Fitting a nanobody to a greasy patch edged with charge

How do you cover a greasy protein surface while satisfying the charges around it? That is the problem posed by this site on an antibiotic biosynthesis monooxygenase from Pseudomonadota, where helices and strands present phenylalanines and leucines among acidic side chains. The binder is a nanobody. Every structure and binding effect here is a model's prediction, presumably a reasonable guess, but never a measurement.

Target sequence: MTELTNIAFIRALPGKSLELGRELCALVTPTREEEGCIGYEVHQSGDDPDIWFLYENWRSAEDMEAHFDTPHFAAFSERAEMLVEGELTLHRFMRYSDVKVIEARGCAA

Starting nanobody: QVQLVESGGGLVQAGDSLTLSCAASGRTFSIAVMGWFRQHPGKEREFVASIRLLTGSTYYADSVKGRFTISRDDVKNMVYLQMNSLKPEDTAVYYCAAAGYFRIKMREESYKYWGQGTQVTVSS

Residues are numbered sequentially along each chain, without an antibody numbering scheme. At the start, the nanobody's CDR1 loop meets the target's Glu87 and His91, CDR2 lies along the helix bearing Glu65, and CDR3 reaches the hydrophobic residues. Each candidate is made from, and compared with, the best design so far, called the baseline. All replacements are in the nanobody.

1. What happens when CDR3 takes arginine 103 to serine and isoleucine 104 to leucine? Result: predicted binding is sharply reduced. In the baseline, Arg103 grazes the target's Glu81 and Ile104 rests on its Phe68. The candidate cannot be placed reliably, so the lost charge and the altered branching cannot be told apart as causes.

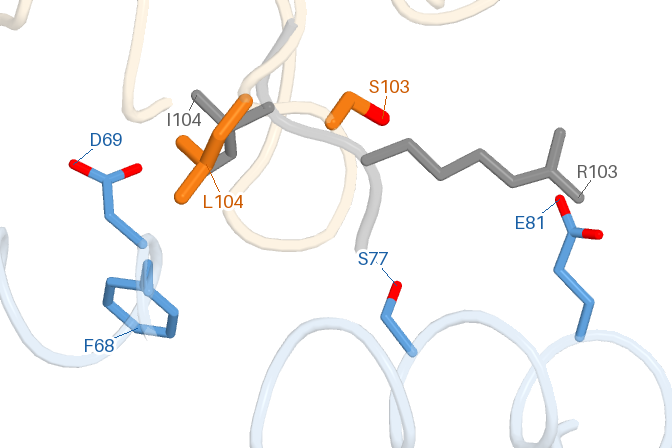
Arginine 103 to serine and isoleucine 104 to leucine near the target's Phe68, Asp69, Ser77 and Glu81, with old side chains gray, new ones orange and target residues blue. Throughout, dashed lines are the polar contacts of just the one model drawn; the description keeps to bonds found in a majority of the models.

2. What about tyrosine 101 to lysine with phenylalanine 102 to tyrosine, also in CDR3? Result: this is a much poorer predicted binder. Tyr101 lies against the target's Phe68 and Leu90, and Phe102 against its Phe76, Ser77, Ala80, Val84 and Leu88. No dependable arrangement emerges for the candidate. Both replacements bring polar groups to a greasy surface, so either could be responsible.

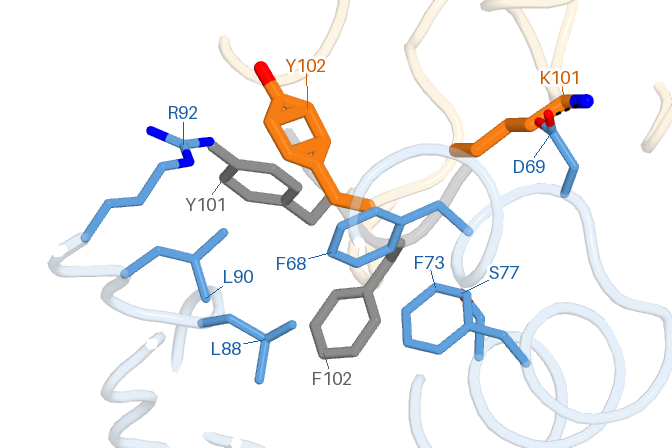
Tyrosine 101 to lysine and phenylalanine 102 to tyrosine, with target Phe68, Phe73, Leu88 and Leu90.

3. How does leucine 54 to isoleucine fare in CDR2? Result: predicted binding is essentially unchanged, and the baseline stays. Isoleucine keeps leucine's contacts with target Met64, Glu65 and Arg92 but loses Ala61. Elsewhere, the binder's Phe29 gains a backbone hydrogen bond with target Leu90 and Phe102 reaches target Phe73, while Ser57 loses its bond to target Glu65. These shifts may cancel out.

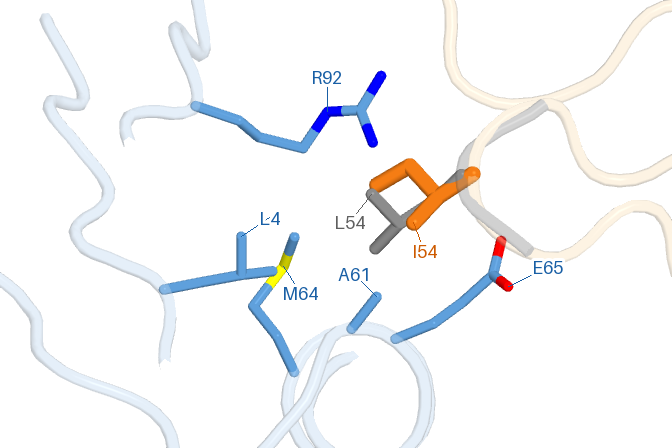
Leucine 54 to isoleucine beside target Ala61, Met64, Glu65 and Arg92.

4. What does tyrosine 101 to serine do on its own? Result: predicted binding falls steeply. The ring that covered the target's Phe68 and Leu90 is gone, and the model finds no convincing fit. Serine is probably too small and polar to shield that surface.

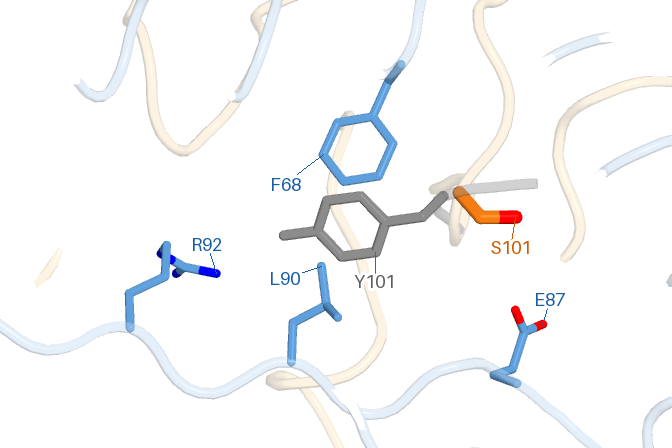
Tyrosine 101 to serine, laid onto the earlier design's pose, near target Phe68 and Leu90.

5. And arginine 52 to lysine, in CDR2? Result: predicted binding holds about level, so arginine stays. Lysine likewise leans on target Glu65 and forms a salt bridge with Asp69, although the binder's Ser57 loses its hydrogen bond to Glu65. Either positive side chain seems to suit this acidic spot.

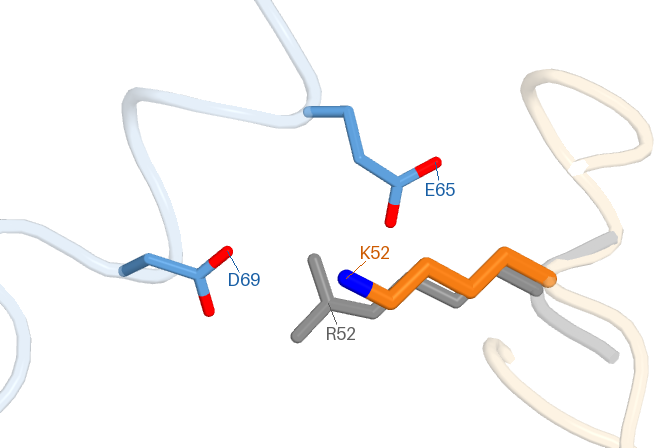
Arginine 52 to lysine with target Glu65 and Asp69.

6. What follows from phenylalanine 102 to valine? Result: the candidate is a far poorer predicted binder. Phe102 spans the target's surface from Phe76 to Leu88, and its backbone hydrogen-bonds to Ser77. With valine, the placement becomes uncertain. Valine is hydrophobic too, which suggests that size and shape also matter here.

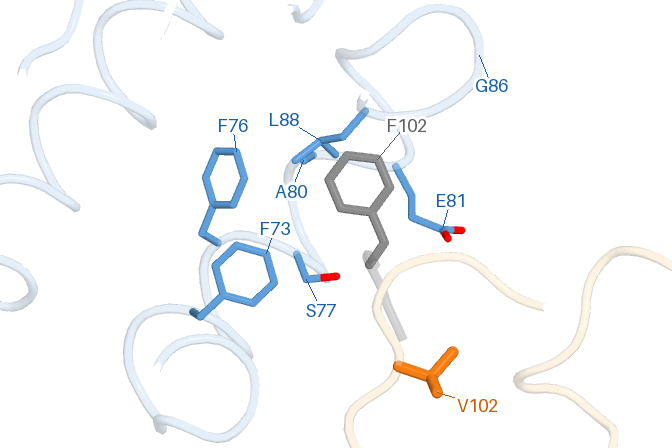
Phenylalanine 102 to valine, laid onto the earlier design's pose, among target Phe73, Phe76, Ala80 and Leu88.

7. How does CDR1 respond to phenylalanine 29 to asparagine? Result: predicted binding is improved, and this becomes the baseline. Phenylalanine simply sat against target His91. Asparagine hydrogen-bonds to His91, touches Thr89 and pairs its backbone with that of Leu90. A small polar residue plausibly suits this stretch of strand, since the same backbone bond appeared in candidate 3 without any overall gain.

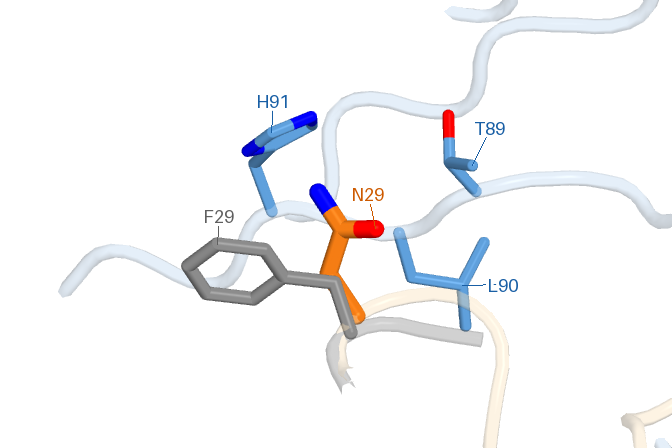
Phenylalanine 29 to asparagine along target Thr89, Leu90 and His91.

8. What comes of glycine 100 to leucine with arginine 103 to lysine, in CDR3? Result: predicted binding is greatly reduced. Gly100 and Arg103 only brush the target's Glu87 and Glu81, respectively, yet the candidate has no trustworthy position. Leucine might crowd or stiffen the loop, but the old contacts do not explain so large a loss.

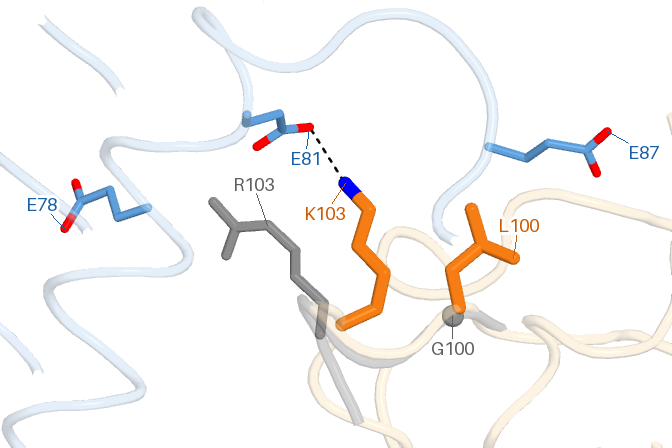
Glycine 100 to leucine and arginine 103 to lysine near target Glu78, Glu81 and Glu87.

9. Now leucine 54 to threonine with glycine 100 to asparagine: what changes? Result: this is a much poorer predicted binder. The model cannot settle on a complex. Threonine offers less hydrocarbon to the target's Ala61 and Met64 than leucine did, while asparagine adds a side chain beside its Glu87. Either could be the cause.

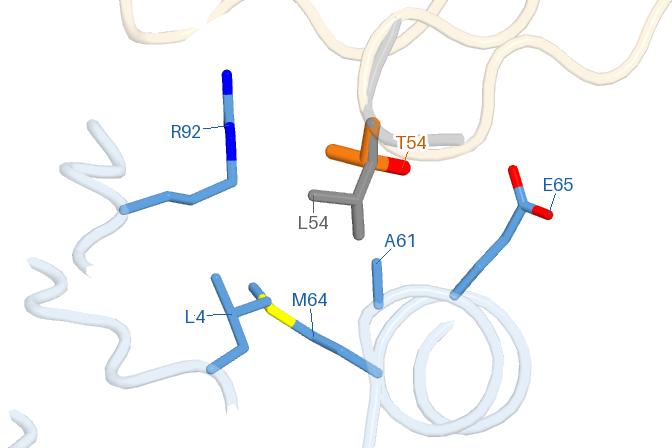
Leucine 54 to threonine, laid onto the earlier design's pose, by target Ala61, Met64, Glu65 and Arg92.

10. What about serine 30 to aspartate in CDR1, with leucine 54 to serine? Result: predicted binding drops a long way. No reliable new contacts can be read. Ser30 touches target Glu87, which could repel an aspartate, and serine at 54 gives up the nonpolar bulk that met target Met64. The pairing leaves their shares unknown.

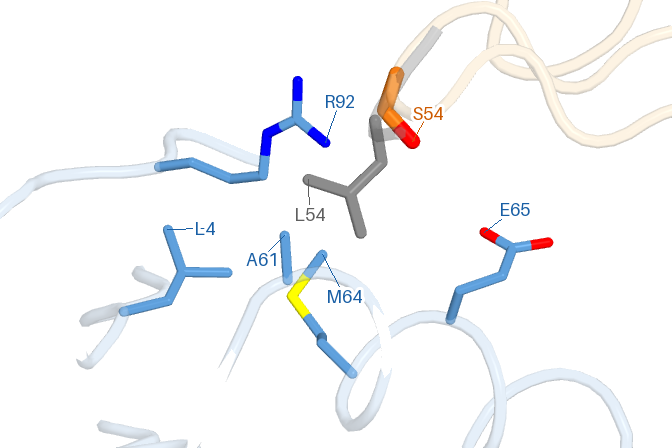
Leucine 54 to serine near target Ala61, Met64, Glu65 and Arg92.

11. What does glycine 100 to tryptophan do alone? Result: predicted binding is reduced. Glycine skimmed target Glu87, and the large ring only skims Leu88. The binder's Asn29 loses its Thr89 contact and backbone pairing with Leu90 on the target, and Ser30 leaves Glu87. New hydrogen bonds from Asn29 and Thr55 apparently do not compensate. The added bulk seems to shift CDR1 while covering little itself.

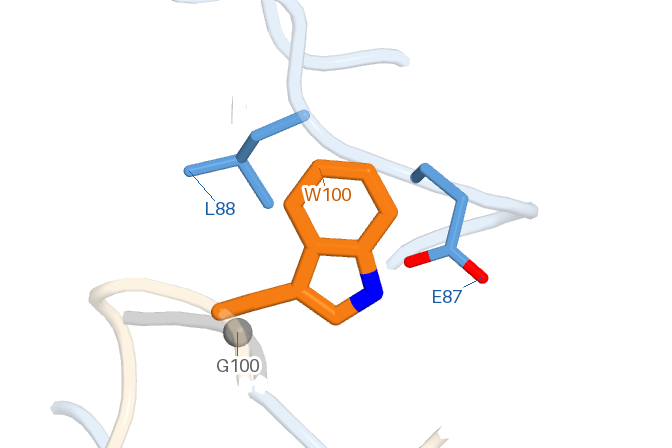
Glycine 100 to tryptophan beside target Glu87 and Leu88.

12. How do leucine 53 to tryptophan and leucine 54 to isoleucine work together in CDR2? Result: this is a better predicted binder and the new baseline. Leu53 had no consistent contact, whereas Trp53 lightly touches target Glu65 and Arg92. Ile54 keeps leucine's partners, and the backbones of Ile54 and Thr55 now hydrogen-bond to Glu65, perhaps seating the loop better. Isoleucine alone was neutral in an earlier baseline, so the gain may come from tryptophan or from the combination.

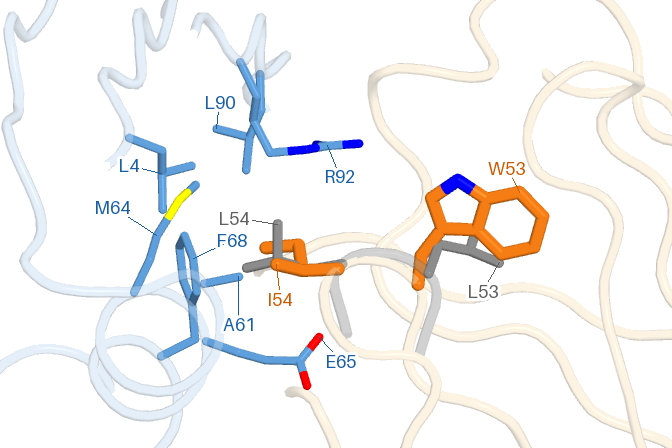
Leucine 53 to tryptophan and leucine 54 to isoleucine, with target Met64, Glu65, Phe68 and Arg92.

13. What is the effect of tryptophan 53 to arginine with tyrosine 101 to methionine? Result: predicted binding is heavily reduced. Tyr101 had covered the target's Phe68, Leu88 and Leu90, and the candidate's placement is unreliable. Flexible methionine may be a poor substitute for a flat ring, or arginine may be repelled by target Arg92.

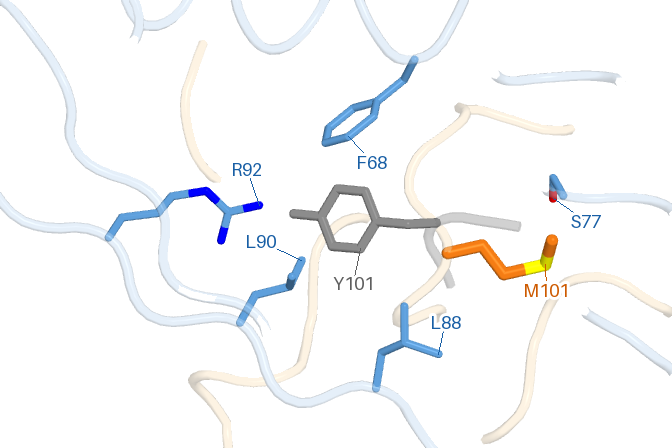
Tyrosine 101 to methionine among target Phe68, Leu88 and Leu90.

14. What happens with arginine 52 to serine and arginine 103 to histidine? Result: the candidate is a poorer predicted binder. Arg52's salt bridges to target Glu65 and Asp69 give way to a serine hydrogen bond with Glu65. Arg103's bridge to target Glu81 becomes histidine contact with Ser77 and Glu78. The backbones of the binder's Ile54 and Thr55 also release Glu65. Losing positive charge against an acidic surface is a likely cause, though neither replacement is isolated.

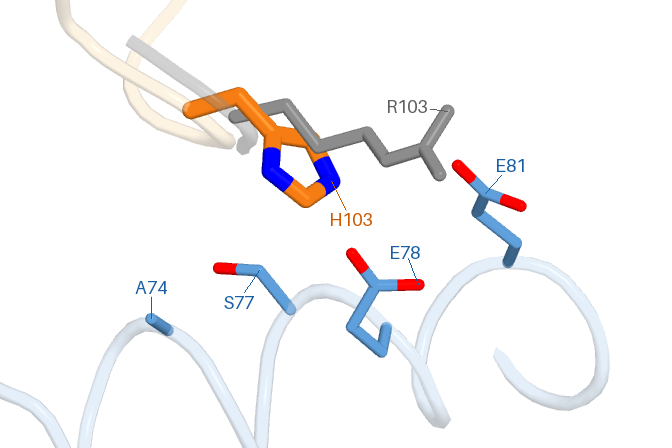
Arginine 103 to histidine near target Ser77, Glu78 and Glu81.

15. What about valine 33 to alanine in CDR1, with alanine 99 to arginine in CDR3? Result: predicted binding is improved, and both are carried forward. Neither position touches the target consistently, before or after, so contacts do not explain the gain. Altered loop support or longer-range attraction to the acidic site is conceivable.

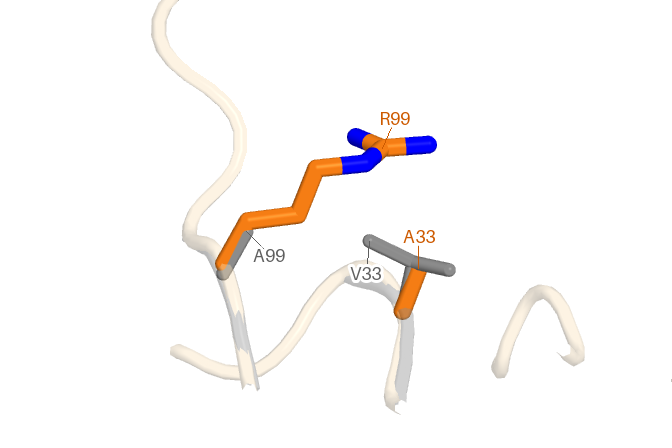
Valine 33 to alanine and alanine 99 to arginine, with no target residue close enough to draw.

16. How do isoleucine 54 to phenylalanine and glycine 100 to serine fare? Result: predicted binding is far weaker. Phe54 keeps target Met64 and Arg92 and reaches Leu90, but leaves Ala61, Glu65 and Phe68, its backbone bond moving from Glu65 to Arg92. Ser100 gains a hydrogen bond to target Glu87, while Thr55 loses its backbone bond to target Glu65 and Phe102 loses target Phe73. The ring may displace CDR2, though serine could contribute too.

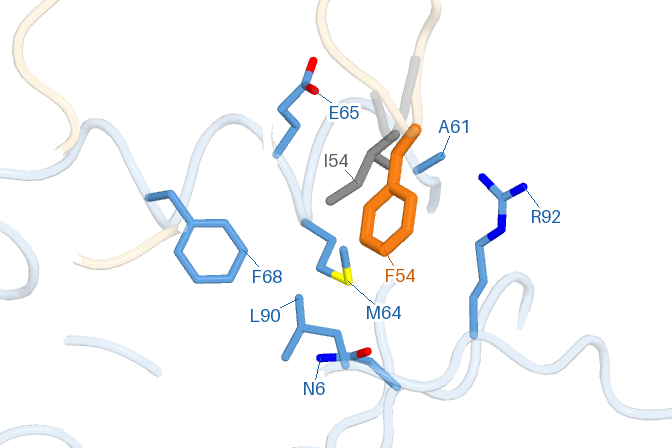
Isoleucine 54 to phenylalanine with target Met64, Glu65, Phe68, Leu90 and Arg92.

17. What do arginine 27 to glycine in CDR1 and phenylalanine 102 to histidine bring? Result: this is a poorer predicted binder. Glycine gives up arginine's contact with target Thr89. Histidine retains target Ala80, Glu87 and Leu88 but loses Phe73, Phe76, Ser77 and Val84. The binder's Arg103 gains salt bridges to target Glu81 and Glu87, as Lys112 loses its bridge to Glu87. A more polar ring probably suits the greasy surface less well, but the glycine may share the blame.

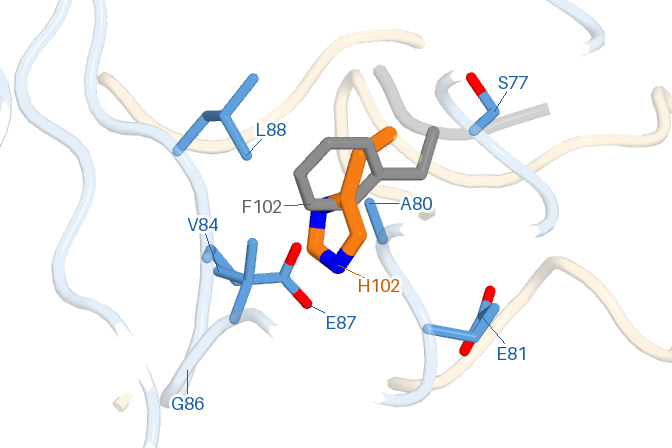
Phenylalanine 102 to histidine near target Ala80, Val84, Glu87 and Leu88.

The best design overall is candidate 15, carrying Asn29, Ala33, Trp53, Ile54 and Arg99. It is a much better predicted binder than the starting nanobody, and its interface is modelled with confidence.

Final nanobody: QVQLVESGGGLVQAGDSLTLSCAASGRTNSIAAMGWFRQHPGKEREFVASIRWITGSTYYADSVKGRFTISRDDVKNMVYLQMNSLKPEDTAVYYCAARGYFRIKMREESYKYWGQGTQVTVSS

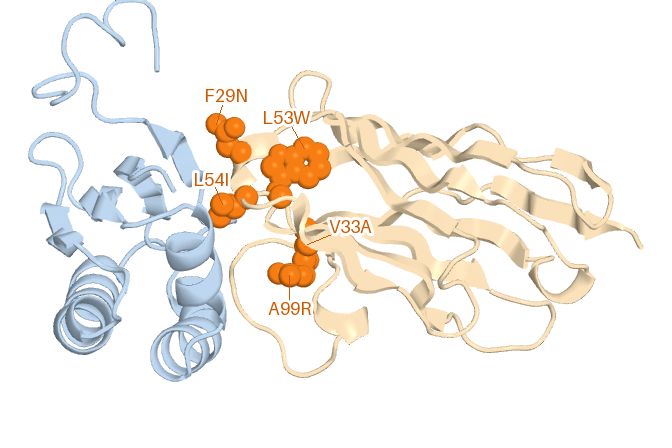
The final complex, target pale blue and binder pale orange, with side chains that differ from the start as orange spheres.

So what does this target want? The predictions favor aromatic rings at the center of the interface: Tyr101 over the target's Phe68, Leu88 and Leu90, and Phe102 among its Phe73, Phe76, Ala80 and Val84. At binder position 54 they favor leucine or isoleucine against target Ala61 and Met64, with Ile54 and Thr55 hydrogen-bonding to Glu65 in the best design.

Around that core, they favor polar partners: arginine or lysine at 52 for target Glu65 and Asp69, asparagine at 29 along the Thr89 to His91 strand, and the retained Lys112 and Tyr113 beside Glu87. Trp53, Ala33 and Arg99 belong to favored pairs, with their individual roles unresolved.

The predictions argue most directly against shrinking either central ring or putting a bulky side chain in place of Gly100. With less certainty, because the replacements came in pairs, they also discourage small polar or aromatic residues at 54, replacing Arg103, and losing the charge at 52.